Student: The target is the S-adenosylmethionine decarboxylase proenzyme of an Armatimonadota bacterium, possibly just one domain of it: MPTQSTTPINGKGVGRQLIMECWECNDKIYSREAIEEALREAVRRANATLLATYVHEFEPYGVSAVAVNAESHIFIHTWPEMGYIAFDAFTCGDHAIPEEAARVIKEVFQPRRVKTYELLRGHWP

The starting binder is a nanobody: EVQLVESGGGVVQPGGSLRLSCAASGSIFNILLMAWYRQAPGKQRELVALISRRGVIKSADSVKGRFTISRVNAKDTVYLQMNSLRPEDTALYYCYMSGYPDDGFYQYWGQGTLVTVSS

The two are predicted to dock like this:
């Protein structure tokens, strides 16, 4: 059946969401400071404008870190006992480059196994 | 079946020292994390200290400066040196290891060794 009968704005919908699974990350996954620094660098590399951050440390381990950007958000959640990071970056606008945010996460945490998905948002079903 | 075996617990006076040891009963390939947890009666289990494969250490605030964790990777063994012991350190101490010995994630727990600090 037809997917869309009209041309979307620039063919992009409203935004793109990258979801990335990172397994067997290096020891920086234990550091709240390293995670927060990576989050801020991810925003910068994605060419996004940071509005606010929030970082929560769980007991006994694990960190949830979110950046609220003018273009949407970037989220990192860690399971240090698995060496695992759940990452997502939802961005809108032509200038934002969520792949660069994902690249920062890979550069900093050096996961041994990576799986990435992309969702296109704001397309009429 | 691989089991973790703790030793070194006992009764000690305040200010004393104990050294806990934990070894796997067989080889565990690719261990990421080794740790010690403790549980006092009526309380939730809490992390005491952890050590990563490359030697990154994280310790509970209540034990910093008094307890030192170390590991010997070739022997799948973790240690906890406990100095300046206090009555509030009384608990059952559990050894923990986790990693990817094959394509799956595995967690291993010891049965615990009792530490009692009393005069």
């Amino acid at each position: 059946m037809p997917t869309q009968s009209t041309t979307p704005i620039n063919g992009k919908g409203v935004g793109r969401q990258l979801i990335m699974e990172c397994w067997e990350c290096n020891d920086k996954i234990y550091s709240r400071e390293a995670i927060e620094e990576a989050l801020r660098e991810a925003v910068r590399r994605a060419n996004a404008t940071l509005l606010a951050t929030y970082v929560h440390e769980f007991e006994p381990y694990g960190v949830s870190a979110v950046a609220v950007n003018a273009e949407s958000h970037i989220f990192i959640h860690t399971w240090p006992e698995m060496g695992y990071i759940a990452f997502d970056a939802f961005t809108c606008g032509d200038h934002a480059i969520p792949e660069e945010a994902a690249r920062v996460i890979k550069e900093v945490f050096q996961p041994r196994r990576v799986k990435t998905y992309e969702l296109l948002r704001g397309h009429w079903p | 079946e691989v089991q973790l075996v703790e030793s070194g617990g006992g009764v000690v006076q305040p200010g004393g020292s104990l050294r806990l040891s934990c070894a796997a009963s067989g080889s565990i390939f690719n261990i990421l994390l080794m740790a010690w947890y403790r549980q006092a009666p009526g309380k939730q289990r809490e992390l005491v200290a952890l050590i990563s494969r490359r030697g990154v250490i994280k310790s509970a605030d209540s034990v910093k400066g008094r307890f030192t964790i170390s590991r010997v990777n070739a022997k799948d063994t973790v240690y906890l040196q406990m100095n300046s012991l206090r009555p509030e350190d009384t608990a059952l101490y559990y050894c923990y290891m986790s990693g990817y010995p094959d394509d799956g994630f595995y967690q291993y727990w010891g049965q615990g060794t009792l530490v009692t600090v009393s005069s």

Where do the two meet?

Tutor: All structures and changes in binding here are computed, and none is confirmed by measurement. The site takes in the target's helix residues D27, Y30, P80, E81 and M82, strand residues W23, G83 and R113, and loop residues E24, P60 and Y61. Numbering runs sequentially along each chain, without any antibody scheme.

From the nanobody's CDR1, N30 hydrogen-bonds to target E24, and L33 lies against Y30 and E81. In CDR2, L50, S52 and V56 gather around target Y30. Framework residues Y37 and L47 meet target Y61 and P60, respectively. CDR3 covers target E81 and M82, and its D103 forms a salt bridge with R113.

Student: Call the best design so far the template, and compare each mutant with it. What does L50I do in CDR2?

Tutor: Predicted affinity decreases, so the template keeps L50. That leucine rests against target Y30 and Y61, whereas the mutant cannot be placed reliably on the target. Isoleucine is just as hydrophobic but branches closer to the backbone, which may fit poorly between the two rings. Without dependable new contacts, that remains a guess.

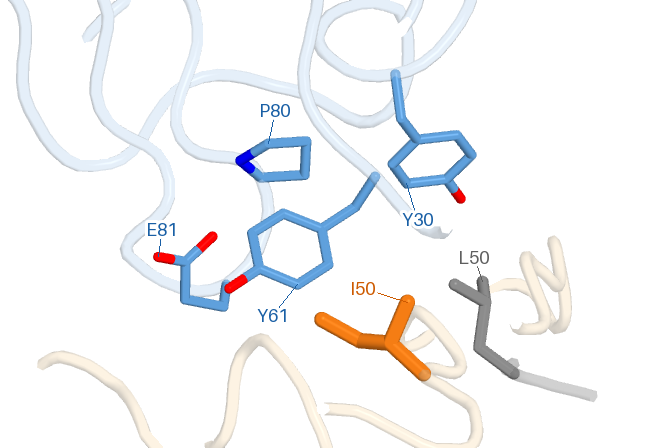
L50I is shown with target Y30, Y61, P80 and E81, with the old side chain gray, the new one orange and target residues blue. Dashes in these pictures mark polar contacts in a single prediction; a bond that most other predictions lack is treated as absent in the text.

Student: What about V56Y, also in CDR2?

Tutor: Computed binding goes up sharply, and this mutant becomes the template. Valine and tyrosine both lie against target D27 and Y30, so the partners are the same. The likely difference is coverage: a broad aromatic ring can bury more of this helical surface than a short valine.

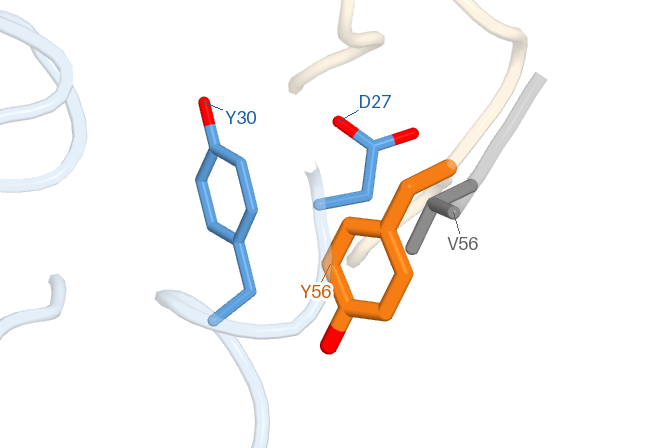
V56Y is shown with target D27 and Y30.

Student: And R54G, in the same loop?

Tutor: It is favored by the calculation and joins the template. Arginine only grazes target N26 and D27, with no salt bridge despite the nearby acid, and glycine keeps just a faint contact with D27. The contacts don't explain the gain. Perhaps glycine allows an easier backbone turn, or a long side chain is a burden here.

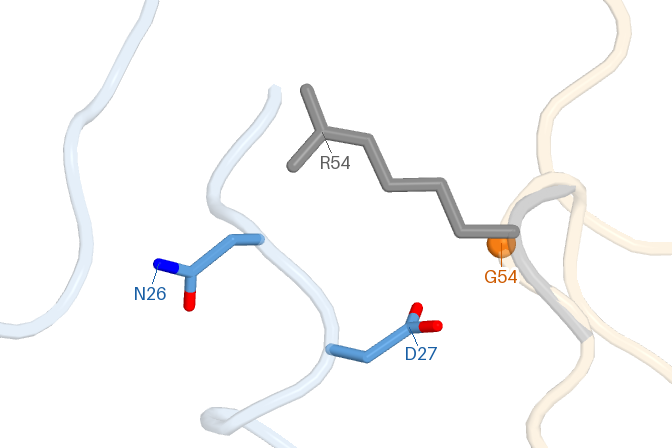
R54G is shown with target N26 and D27.

Student: What happens with Y56G?

Tutor: Predicted affinity decreases steeply, and Y56 stays. Glycine has no side chain to replace the ring against target D27 and Y30, and the mutant's position on the target becomes uncertain. Lost packing is a plausible cause, possibly compounded by a looser loop.

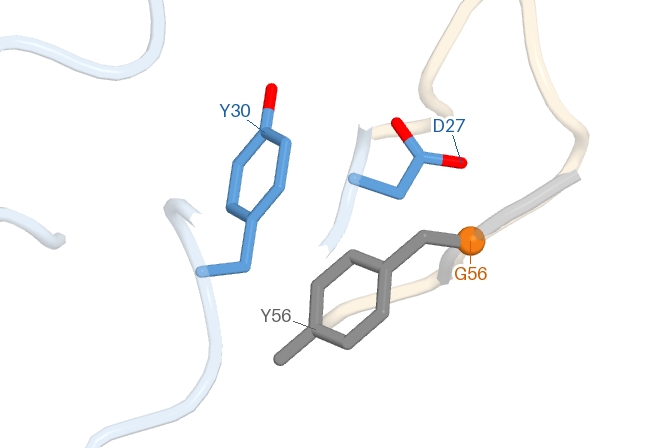
Y56G is shown with target D27 and Y30, with the mutant laid onto the earlier design's pose.

Student: How does K58N fare, at the end of CDR2?

Tutor: It is expected to hurt, so the lysine is kept. In the template, K58 hydrogen-bonds to the backbone of target P60, while asparagine merely brushes that residue. The nanobody's L47 gains a contact with target Y61, apparently too little to compensate. Asparagine can also donate hydrogen bonds, but it probably lacks the reach.

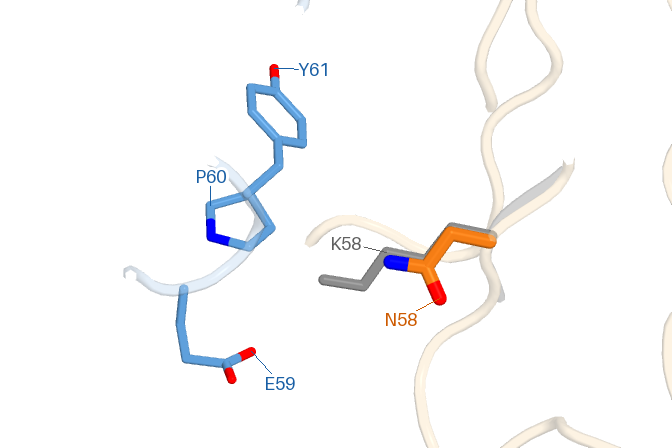
K58N is shown with target E59, P60 and Y61.

Student: And Y56A?

Tutor: The calculation strongly disfavors it, leaving the template unchanged. Alanine still touches target D27 and Y30, as tyrosine does, but offers only a methyl group. Taken with valine and glycine, this suggests that the amount of surface covered matters more than simply reaching those residues.

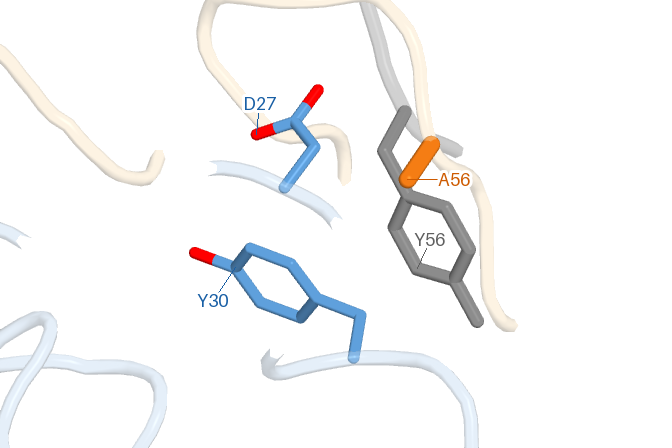
Y56A is shown with target D27 and Y30.

Student: What does G54M do?

Tutor: Computed binding goes down, and glycine remains. Like glycine, methionine makes only glancing contact with target D27, so the contacts offer no explanation. Since methionine is uncharged, arginine's charge is unlikely to be the whole story at this position. Bulk or backbone preference would fit both results.

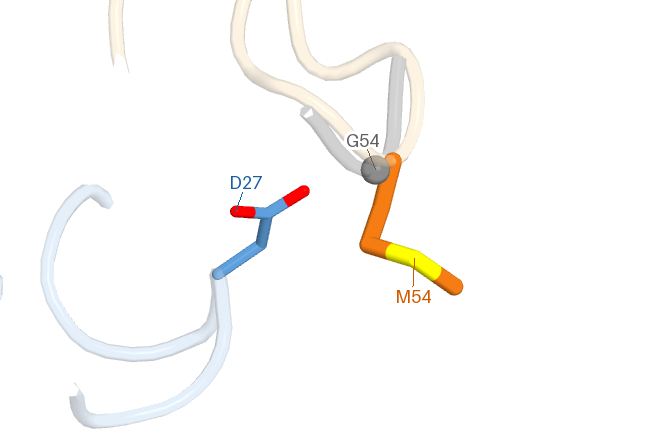
G54M is shown with target D27.

Student: What about F29S+L33M, both in CDR1?

Tutor: The pair is predicted to be beneficial, and both edits enter the template. Position 29 has no lasting contact with the target as either phenylalanine or serine. L33, which by now lies against target Y61 and E81, gives way to a methionine that also reaches Y30 and P80. A flexible, unbranched side chain may fill the space among these residues better. Still, neither edit is tested alone, and F29S could act through the loop's shape, so the credit belongs to the pair.

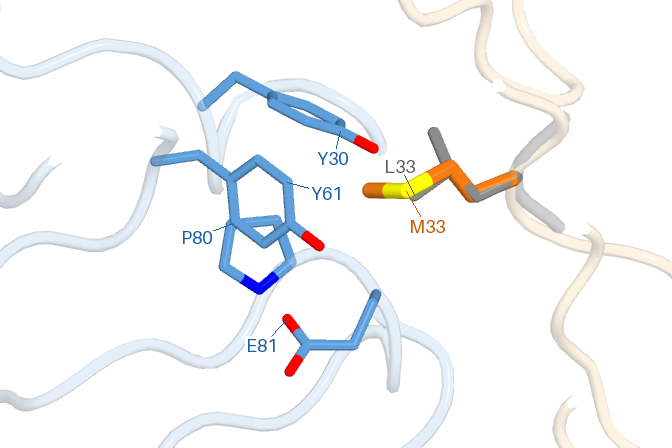
L33M is shown with target Y30, Y61, P80 and E81.

Student: And I28V, in the same loop?

Tutor: It is predicted to be neutral, and the template keeps I28. Neither residue engages the target consistently, so trimming one carbon from the side chain presumably leaves the interface much as it is.

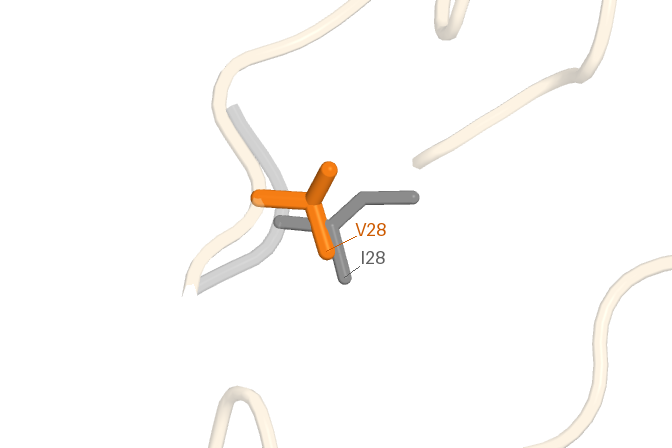
I28V is shown with no target residue close enough to draw.

Student: What does G104D do in CDR3?

Tutor: Computed binding hardly moves, so G104 stays. Neither glycine nor aspartate holds a contact with the target, and the added charge finds no partner there. Elsewhere, the nanobody's Y100 loses its contact with target W23, at no evident cost.

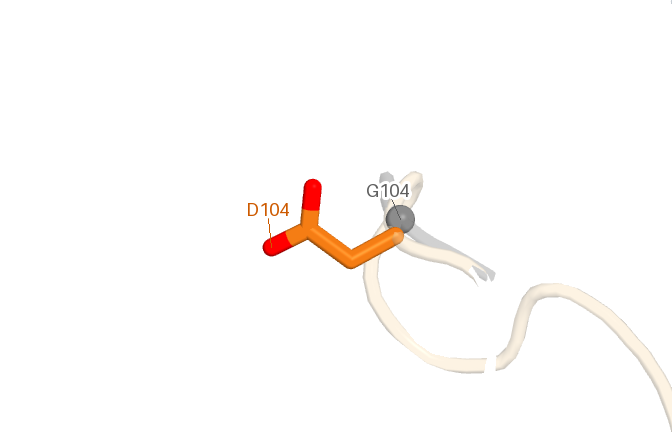
G104D is shown with no target residue near enough to draw.

Student: How about S52N, in CDR2?

Tutor: Predicted affinity decreases by a large margin, and serine is retained. Both residues hydrogen-bond to target D27 and lie against Y30, so the differences appear elsewhere. The nanobody's N30 loses its hydrogen bond to target E24, Y56 loses contact with target D27, and Y100 no longer rests against target M82. F105 does pick up target W23. I infer that the larger asparagine keeps its own bond but nudges the binder out of register, disturbing all three CDRs.

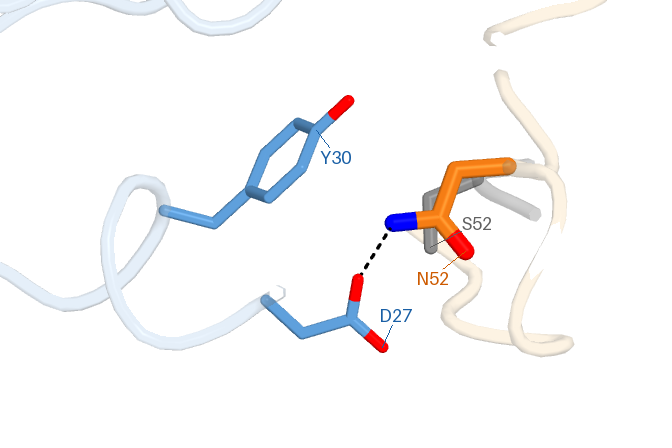
S52N is shown with target D27 and Y30.

Student: What happens with Y56W?

Tutor: Predicted affinity is about the same, so tyrosine stays. Tryptophan covers target D27 and Y30 too, while the nanobody's Y37 loses its hydrogen bond to target Y61 and Y100 loses contact with target W23. Either aromatic seems to supply the surface that the smaller residues lack, with no net gain from the bigger ring.

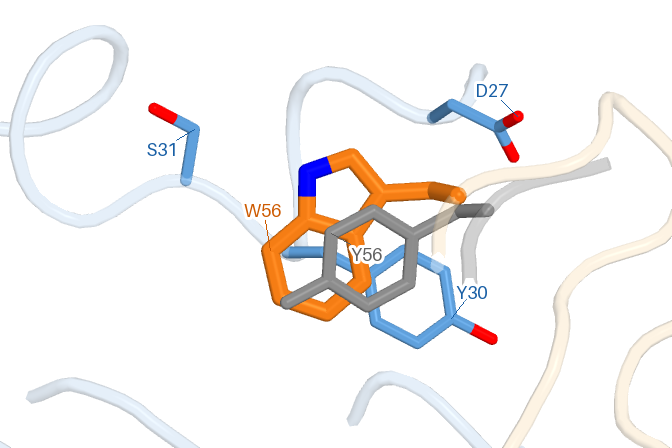
Y56W is shown with target D27, Y30 and S31.

Student: And G54R, on the present template?

Tutor: It is predicted to be deleterious, and G54 is kept. Where glycine skims target D27, arginine skims N26 and D27, again without forming a salt bridge. This reverses the earlier edit and agrees with it, so the preference for glycine survives the changes in CDR1, though the contacts still don't account for it.

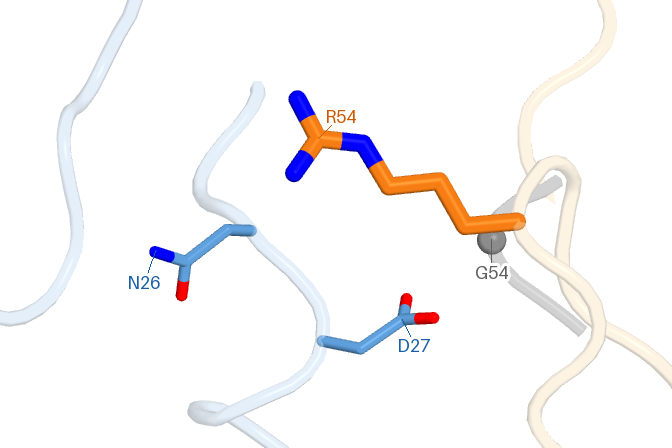
G54R is shown with target N26 and D27.

Student: What about F105T, in CDR3?

Tutor: The calculation neither favors nor disfavors it, and F105 remains. Phenylalanine lies against target E81 and M82, whereas threonine has no persistent contact. The nanobody's Y100 also loses its contact with target W23 and its hydrogen bond to the M82 backbone, and N30 loses its bond to target E24.

In exchange, the nanobody's S98 settles against target E81, G99 forms a backbone-to-backbone hydrogen bond with E81, and P101 meets target W23. CDR3 appears to find another arrangement that offsets the losses.

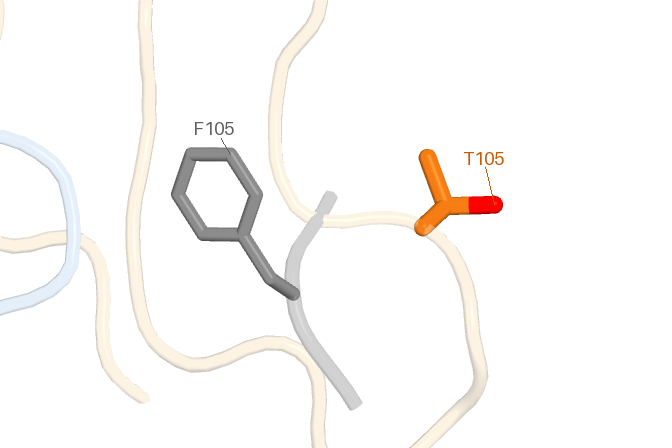
F105T is shown with the old binder laid onto the new pose and no target residue close enough to draw.

Student: And F105W?

Tutor: Computed binding is essentially unchanged, so the template is too. Tryptophan keeps phenylalanine's contacts with target E81 and M82 and adds a hydrogen bond to the E81 backbone. A new bond need not pay off, since its partners must give up bonds to water, and that may be the case here.

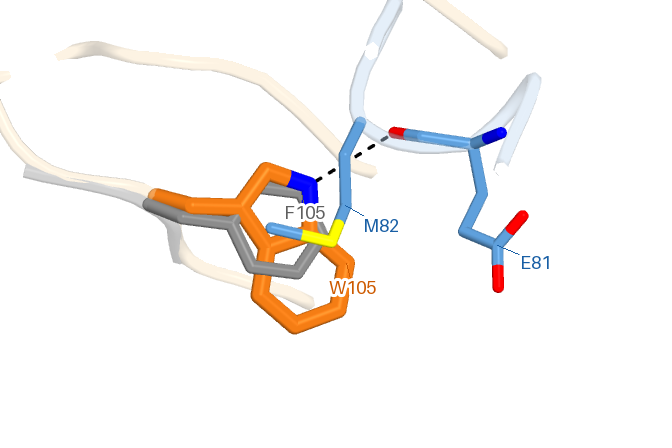
F105W is shown with target E81 and M82.

Student: What does S98A do, also in CDR3?

Tutor: It is expected to make little difference, and serine stays. S98 hydrogen-bonds to the backbone of target E81, while alanine, lacking the hydroxyl, makes only marginal contact with that residue. That bond seems to contribute little on balance.

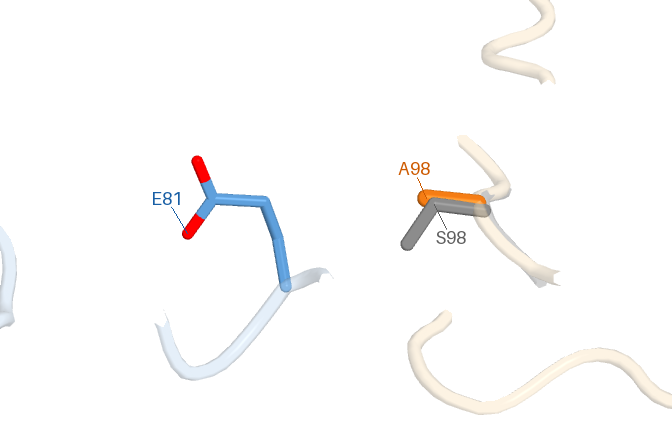
S98A is shown with target E81.

Student: Which design comes out best overall?

Tutor: The one carrying F29S+L33M+R54G+V56Y. Its predicted affinity is far above that of the start, and its interface is modelled with confidence. Its sequence is: EVQLVESGGGVVQPGGSLRLSCAASGSISNILMMAWYRQAPGKQRELVALISRGGYIKSADSVKGRFTISRVNAKDTVYLQMNSLRPEDTALYYCYMSGYPDDGFYQYWGQGTLVTVSS

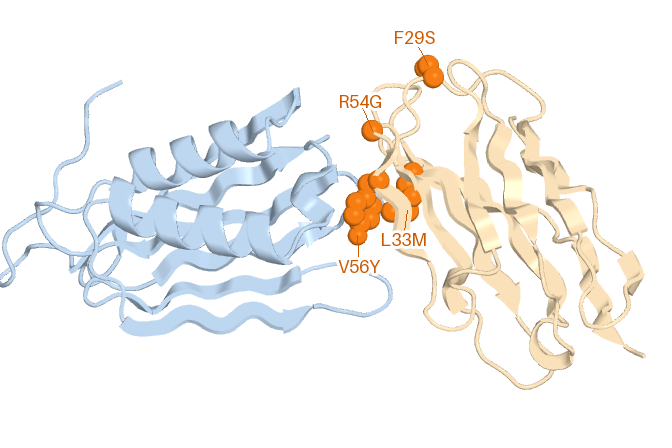
The whole final complex is shown with the target pale blue, the binder pale orange and the side chains that differ from the start as orange spheres.

Student: So what does this target want from a binder?

Tutor: The predictions chiefly favor a close fit around target D27, Y30 and Y61. On the binder, that means a large aromatic at 56, either tyrosine or tryptophan, a small serine at 52 to bond with D27, and leucine at 50 against the two target tyrosines. They also favor glycine at 54, lysine at 58 to reach the backbone of target P60, and methionine at 33, with the caveat that it is only assessed together with S29.

The binder's N30, L32, Y37, L47, Y100 and D103 also contact the target in the final model, but no mutant tests their side chains. Positions 28, 98, 104 and 105 tolerate the edits tried, without predicted gain.

The calculation argues against small residues at 56, asparagine at 52 or 58, isoleucine at 50, and long side chains such as arginine or methionine at 54.